# Minibinder design against a Pseudomonadota glycosyl hydrolase

The target is a glycosyl hydrolase from Pseudomonadota.

Target sequence: MLVAGLSLAHSALAGVNAFDYRLGATSVSEDQYQIVIHAQPAVTVAILPGGRPWPALSLDEAGRIYAGGTVIDGATGRVVSRADAALALPHGVEVAVLDERYRFRRGGKECSLSPRQLHLDAKKSALDALKDANLVLTSASDTLLALVTRFGADGAVADYLVERIDIARCRVVAPQRLGNPDLLVELAHSERGGWWITGSVEQTLLRSSDGRRWRKVNLPAGLSSLVSAHVVNEREIWLAAALPQGDGPSPHLLVYSDDGGKRWRNLKANDPLLARLPAAWLEGQKRRTP

Starting binder sequence: MSEIIKAIADILIKILKQMKIQGFDDELLEAIKEILEFIKTKKKDDKDFREELKELLEKLKEVLERNDGPSFEDFIEILESLIKKLD

Folding the sequences together gives this model.
Amino acid sequence: MLVAGLSLAHSALAGVNAFDYRLGATSVSEDQYQIVIHAQPAVTVAILPGGRPWPALSLDEAGRIYAGGTVIDGATGRVVSRADAALALPHGVEVAVLDERYRFRRGGKECSLSPRQLHLDAKKSALDALKDANLVLTSASDTLLALVTRFGADGAVADYLVERIDIARCRVVAPQRLGNPDLLVELAHSERGGWWITGSVEQTLLRSSDGRRWRKVNLPAGLSSLVSAHVVNEREIWLAAALPQGDGPSPHLLVYSDDGGKRWRNLKANDPLLARLPAAWLEGQKRRTP
Amino acid sequence: MSEIIKAIADILIKILKQMKIQGFDDELLEAIKEILEFIKTKKKDDKDFREELKELLEKLKEVLERNDGPSFEDFIEILESLIKKLD
């Protein structure tokens, strides 16, 4: 299997929005209008509508590149399909925006839902409704969740919904309201840790074993923000956090609990516990663009 | 006004997501917090609402420009548009 390492190369020139990505022997370049795939026997092209798509890139277990709404075979560069948007999620889930609906697919099962069925603005195109709700999706082996931002009449965030999407029955199961505890930005899952949601502004971590009942985890005092969390199991929680800074950029640190968030300790950069982190999550916390 | 505020919330979420990729910046987070607190607490029919919001968006734009990241260029363009709509 080609292990795709996605590396970003950015032009330093003002006004240039081109990116280069590398996925094994295949390279991908991007600007504000197109993504170009350089594979053997090399060829090309996803046309982007103005502005960057949601999501920009994702990869599935079969080595397909999801670029805007275009799905590309990573080994050949050949276009496999096109949609208004497309996204690969864990556990073999594919999402596409097609025909003003949201198509969810896993294995041989497929489900198409409308914006109204996801509690999105049905007066907008399916793509715009998804973008306006800042929809975040992720999946477990048997469950697909969506985090939906809801706005009030004044335009401010009113609350958040967590929706369970049942692909087999093709419906949204009873949404759970979370209120507006923070600006919620991350929805994630791990096999042994269940689900979690983070908010950075008020330093929120919510977790759930089943995606229905959510509990707030008490976080250590003295953080300026919660950057990200990774929940390994019922007891082990990792935080990437920023410390308060009077001036200038906040330093980041890794914070760990082995008792479900009752006690926390800060980790030094060379702590042997770092070997227990998923490599991809840890590298994501270290990455910087100069 | 309500569409502008919604667009502001949208871009703040996207900026936070980008910071998770390239690293959090305390100035940027503080600028975001100021905008969110302003929208939460200031009456939208106050005569100074538009001008104060515009000032906060200009501050956020300046912080983004100093971060020197090509990933922020689209956000800067969106902010310029929103600032102009508040004129």

All structures and effects described here are computed predictions, and none has been measured in a binding experiment.

## The helix 1 lysines and the interface margins

The mutant K6L/F24T/D74E is predicted to be severely damaging, and it has no reliable docked position. In the template, the starting binder, K6 of helix 1 forms a salt bridge with target D132 and lies against F151 and G155. The loop residue F24 covers target S200, S225, V227 and H252, while D74 of helix 4 has no lasting contact. Losing the charge or the ring could each be costly, but their effects cannot be separated here.

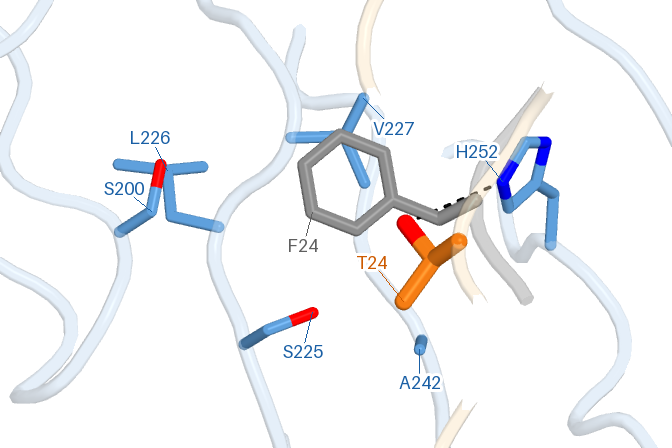
F24T near target S200, S225, V227 and H252, with the old side chain in gray, the new one in orange and target residues in blue. Only one of the repeated predictions is pictured each time, with dashes for its possible hydrogen bonds; only those that persist from model to model count as bonds in the text.

S71Y is predicted to be tolerated, with no clear gain, so the template stays. This loop serine only grazes target R52, and the tyrosine makes equally faint contact with target N17 and Q32.

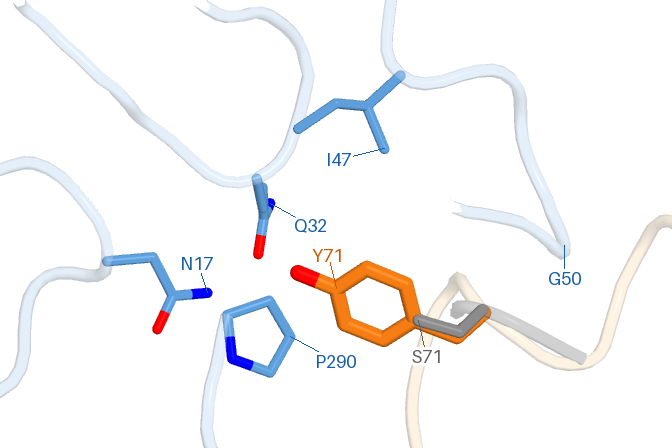
S71Y with target N17, Q32 and G50, the old binder laid onto the new pose.

K6W makes the binder far less likely to bind, by the model, and leaves its placement uncertain. Tryptophan cannot replace the lysine's salt bridge to target D132, and its rigid rings may fit poorly beside target F151 and G155. This suggests that K6L could have contributed to the earlier loss.

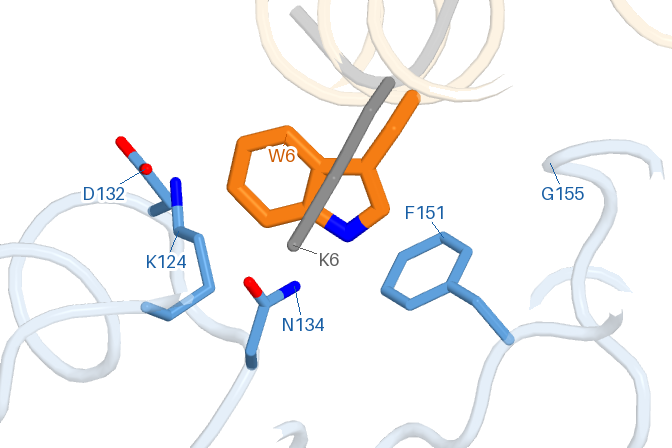
K6W with target K124, D132, F151 and G155.

For K20Y the prediction is damaging, again without a dependable pose. Binder K20, late in helix 1, pairs with target E186 and donates a hydrogen bond to the backbone of target V227. Tyrosine lacks the charged, flexible tip that probably lets lysine serve both partners.

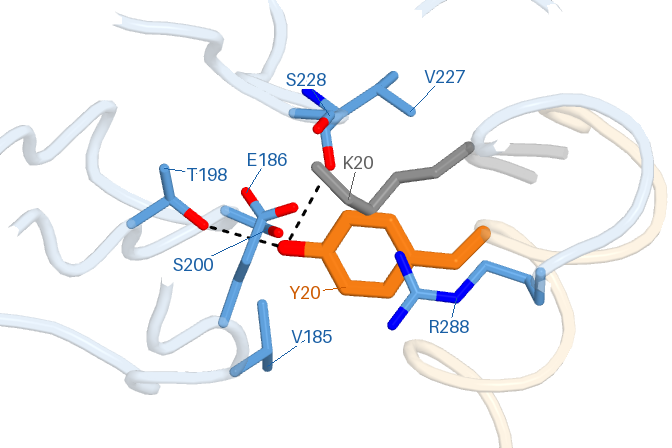
K20Y with target V185, E186, S200 and V227.

D25Y/K33M/D74R is much less likely to bind, by the model, which cannot place it with confidence. Of the original residues, loop D25 brushes target P249, K33 of helix 2 rests on target V201, and D74 has no regular partner. These modest contacts do not explain so large a loss or single out a substitution.

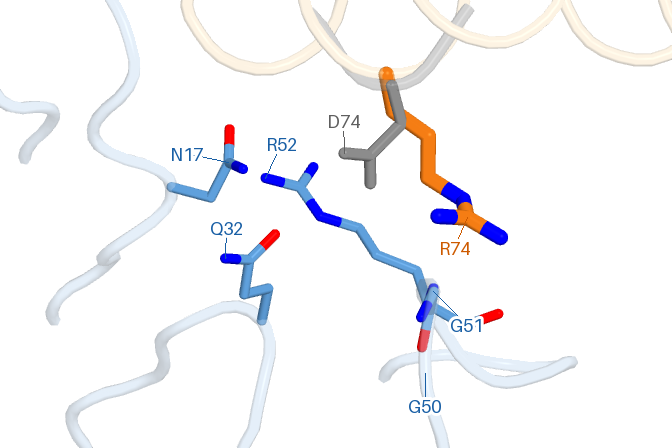
D74R near target G50, G51 and R52, the mutant laid onto the earlier design's pose.

S71L is predicted to be advantageous and becomes the template. The leucine makes no persistent target contact in place of the serine's faint one with R52, but the binder's pose shifts. Binder E3 gains a salt bridge to target K123, and binder K6 is no longer close to the like charge of target K124. The benefit therefore seems indirect.

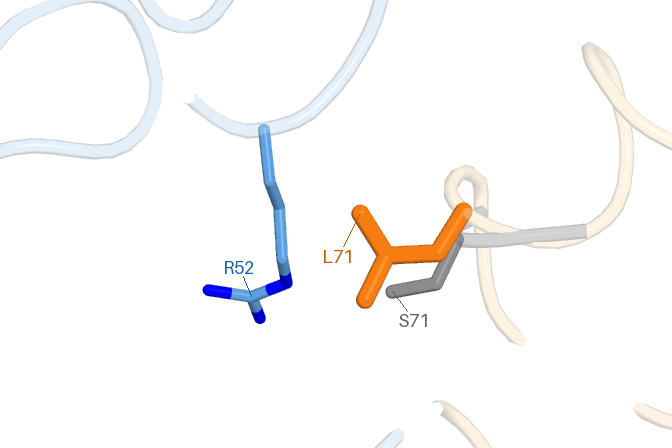
S71L and target R52, the old binder laid onto the new pose.

## The far end of helix 1

By the model, L16W is less likely to bind than the new template. Binder L16 sits against target L183 and V201, whereas the tryptophan lies on S200, V201 and S225 and hydrogen-bonds to S200. Binder K20 and K33 gain polar contacts, but F24 loses its packing on target S225. The large ring may be competing for space that F24 uses.

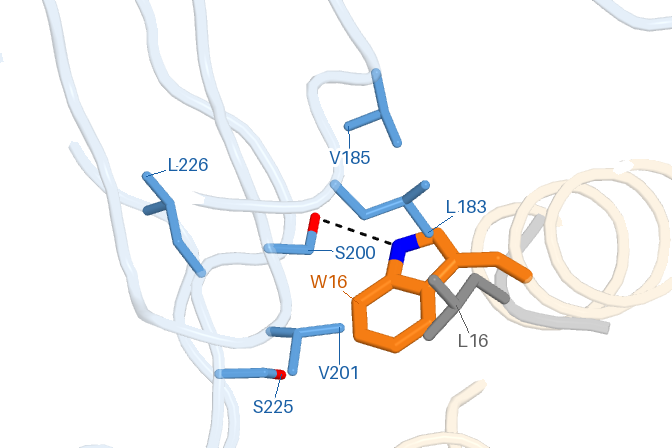
L16W with target L183, S200, V201 and S225.

The mutant L16V/I21E is more likely to bind, by the model, and both substitutions are carried forward. The smaller V16 only skims target L183, S200 and V201. At binder position 21, an isoleucine that grazed target residues 288 to 290 gives way to a glutamate with a salt bridge and a backbone hydrogen bond to target R287. Binder K20 gains packing on target V185, while F24 loses it on A242. The charge pair is a plausible source of the gain, though neither substitution is tested alone.

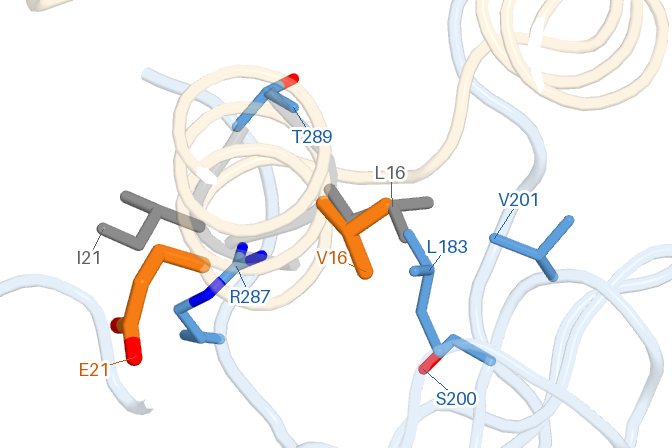
I21E and L16V with target L183, S200, V201 and R287.

## Helix 1 and the turn into helix 2

S2A/F24I is predicted to be damaging. Alanine, near the start of helix 1, keeps the serine's contact with target D154. Binder I24 retains the backbone hydrogen bond to target S250 and packs against S225 and A242, but gives up the phenylalanine's contacts with S200 and V227. Binder L36 also leaves target L183. A branched side chain may cover this patch less well than a flat ring.

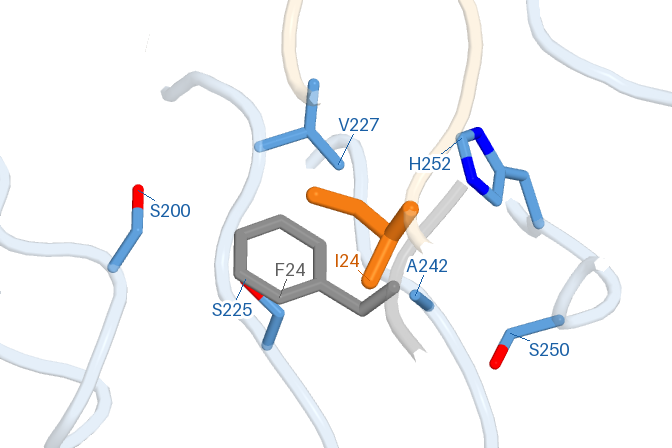
F24I with target S200, S225, V227, A242 and S250.

A damaging effect is also predicted for E3R/D26T. Binder R3 cannot keep the glutamate's salt bridge to target K123 and finds no other steady partner. At the start of helix 2, D26 lay against target P244 and hydrogen-bonded to the backbone of Q245 and G246, whereas T26 bonds to S250 instead. Binder K20 and L29 lose packing too. Either substitution could be responsible.

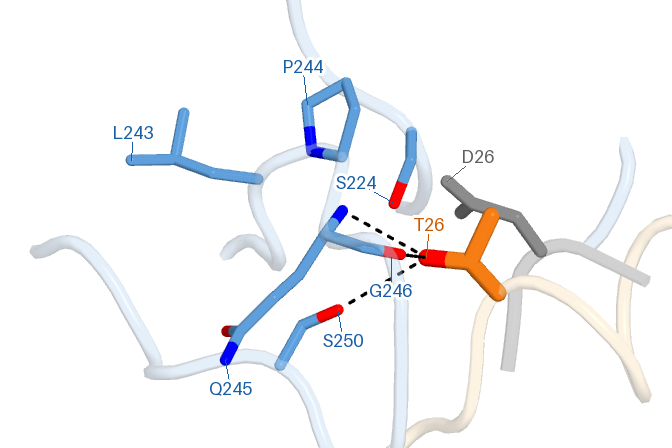
D26T with target P244, Q245, G246 and S250.

I5V/F24I leaves the binder less likely to bind, by the model. Valine preserves the helix 1 contact with target G155 and A156. Binder I24 now reaches target S225, V227 and A242 but again misses S200, and new polar contacts from binder E21 and D26 do not make up the difference. Two losing mutants sharing F24I cast suspicion on it, without isolating it.

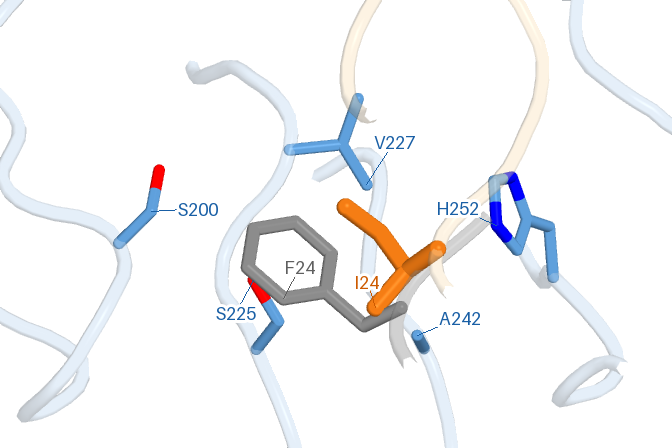
F24I with target S200, S225, V227 and H252.

The model rates K14P as damaging. Binder K14 forms a salt bridge with target D132, while the proline merely brushes target G50. Binder F75 gains contact with target P49, and I39 loses contact with A156. Besides removing the charge, proline lacks a backbone amide hydrogen and probably distorts helix 1.

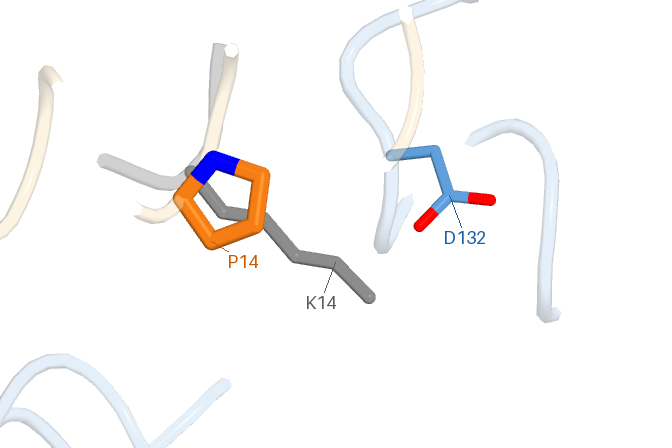
K14P with target D132.

G23S/L29F/I39V is predicted to be highly damaging. In the loop, binder G23 lightly touches several target residues, and serine keeps only P249. In helix 2, V39 holds the isoleucine's contact with target A156, while F29 spreads from target V201 onto S200 and S225. Binder F24 loses those same two serines and settles against target A242 and H252. Crowding by the new ring is one reading, although replacing the glycine could also strain the turn.

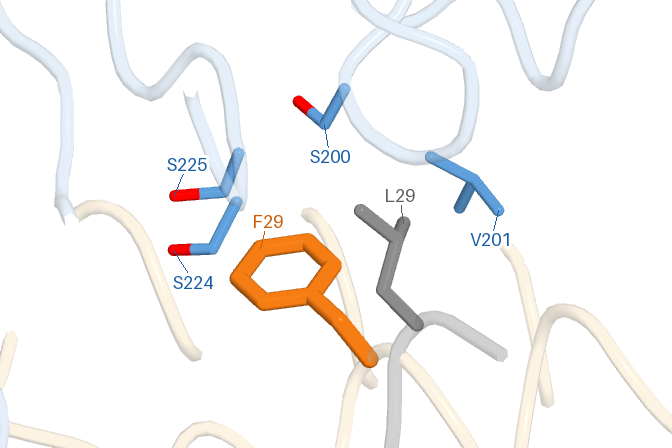
L29F with target S200, V201, S224 and S225.

With K20H, the binder is far less likely to bind, by the model. Histidine keeps the lysine's packing and hydrogen bond at target V227 and adds a bond to S200. It loses target V185, and its backbone hydrogen bond moves from target R287 to R288. These exchanges hardly account for the size of the drop. Like tyrosine, however, histidine is a mostly uncharged ring, so lysine's charge and flexibility probably matter.

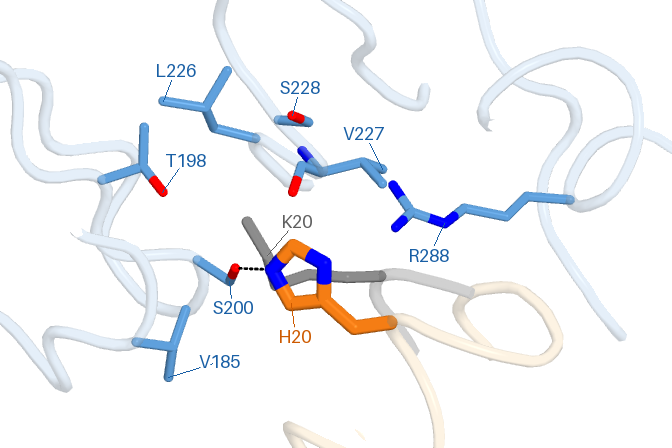
K20H with target V185, S200, V227 and R288.

## Helix 2 and the adjoining face of helix 1

D25N/D26Q/L36R is predicted to be advantageous, and all three substitutions enter the template. Binder N25 remains marginal, and Q26 keeps target P244 and the bond to the Q245 backbone, though not to G246. The largest change is at binder position 36, where leucine touched only target L183. Arginine keeps that contact, packs on target D182, hydrogen-bonds to N180 and the D182 backbone, and forms a salt bridge with E202. This network may drive the gain, but removing two negative charges near target D247 could also help.

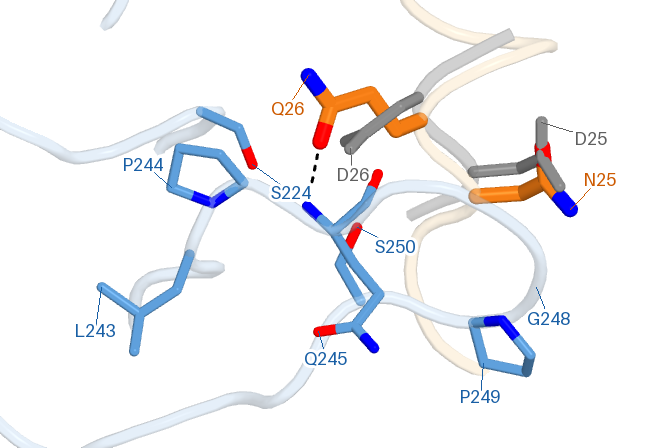
D26Q and D25N with target P244, Q245, G248 and S250.

S2A/I13F is predicted to be tolerated but no better, and is not kept. Binder A2 still meets target D154. In the middle of helix 1, F13 retains the isoleucine's contact with target V185 and trades L183 for A133. The neutral result hints that F24I, more than S2A, caused the loss when those two were paired.

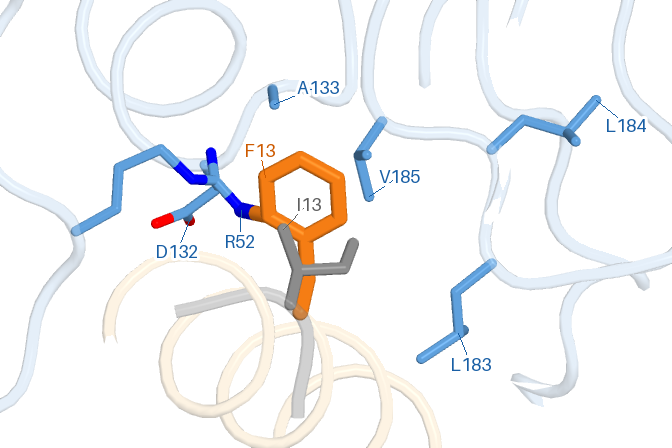
I13F with target A133, L183 and V185.

K33D makes the binder much less likely to bind, by the model. The aspartate still touches target V201, as the lysine did, but puts a negative charge beside target E202. The pose shifts, binder Q26 loses target P244 and Q245, and R36 loses its bond to the target D182 backbone. Charge repulsion is a likely trigger.

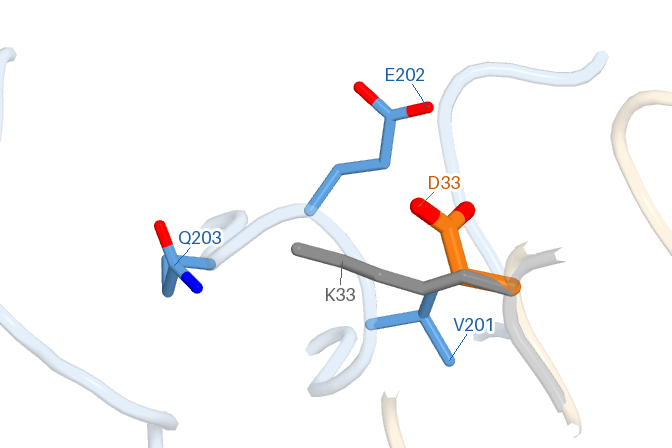
K33D with target V201, E202 and Q203.

## The assembled interface

The best design carries L16V/I21E/D25N/D26Q/L36R/S71L. By the model it is far more likely to bind than the starting binder, and its interface is predicted with confidence.

Final binder sequence: MSEIIKAIADILIKIVKQMKEQGFNQELLEAIKEIREFIKTKKKDDKDFREELKELLEKLKEVLERNDGPLFEDFIEILESLIKKLD

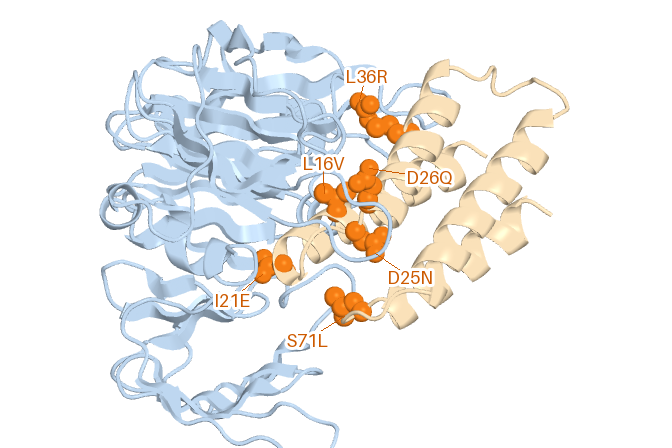
The final complex, with the target in pale blue, the binder in pale orange and side chains that differ from the start as orange spheres.

## What the predictions favor on this target

The predictions favor lysines along binder helix 1. In the best design, K6 pairs with target D121, K14 pairs with target D132, and K20 hydrogen-bonds to target S200 and the V227 backbone. Between them, binder position 13 covers target V185 and appears to accept either isoleucine or phenylalanine.

In the following loop, phenylalanine is favored at binder position 24, lying across target S200, S225, V227 and A242. Nearby positions 16 and 29 seem best kept aliphatic, as valine and leucine, since aromatic rings there coincide with F24 losing target S225.

On helix 2, the favored combination has glutamine at position 26 against target P244 and Q245, lysine at 33 over target V201, and arginine at 36 reaching target N180, D182 and E202. Binder E21 and L71 also come from improved mutants, with less certain roles. The E21 salt bridge is not among the final interface's main contacts, and L71 packs on target P49 there, with D74 and F75, although it lacked steady contact when introduced.

The substitutions to avoid, by the model, are tryptophan at binder position 6 or 16, proline at 14, tyrosine or histidine at 20, and aspartate at 33. Smaller side chains at 24 and phenylalanine at 29 are also suspect, though they appear only alongside other substitutions.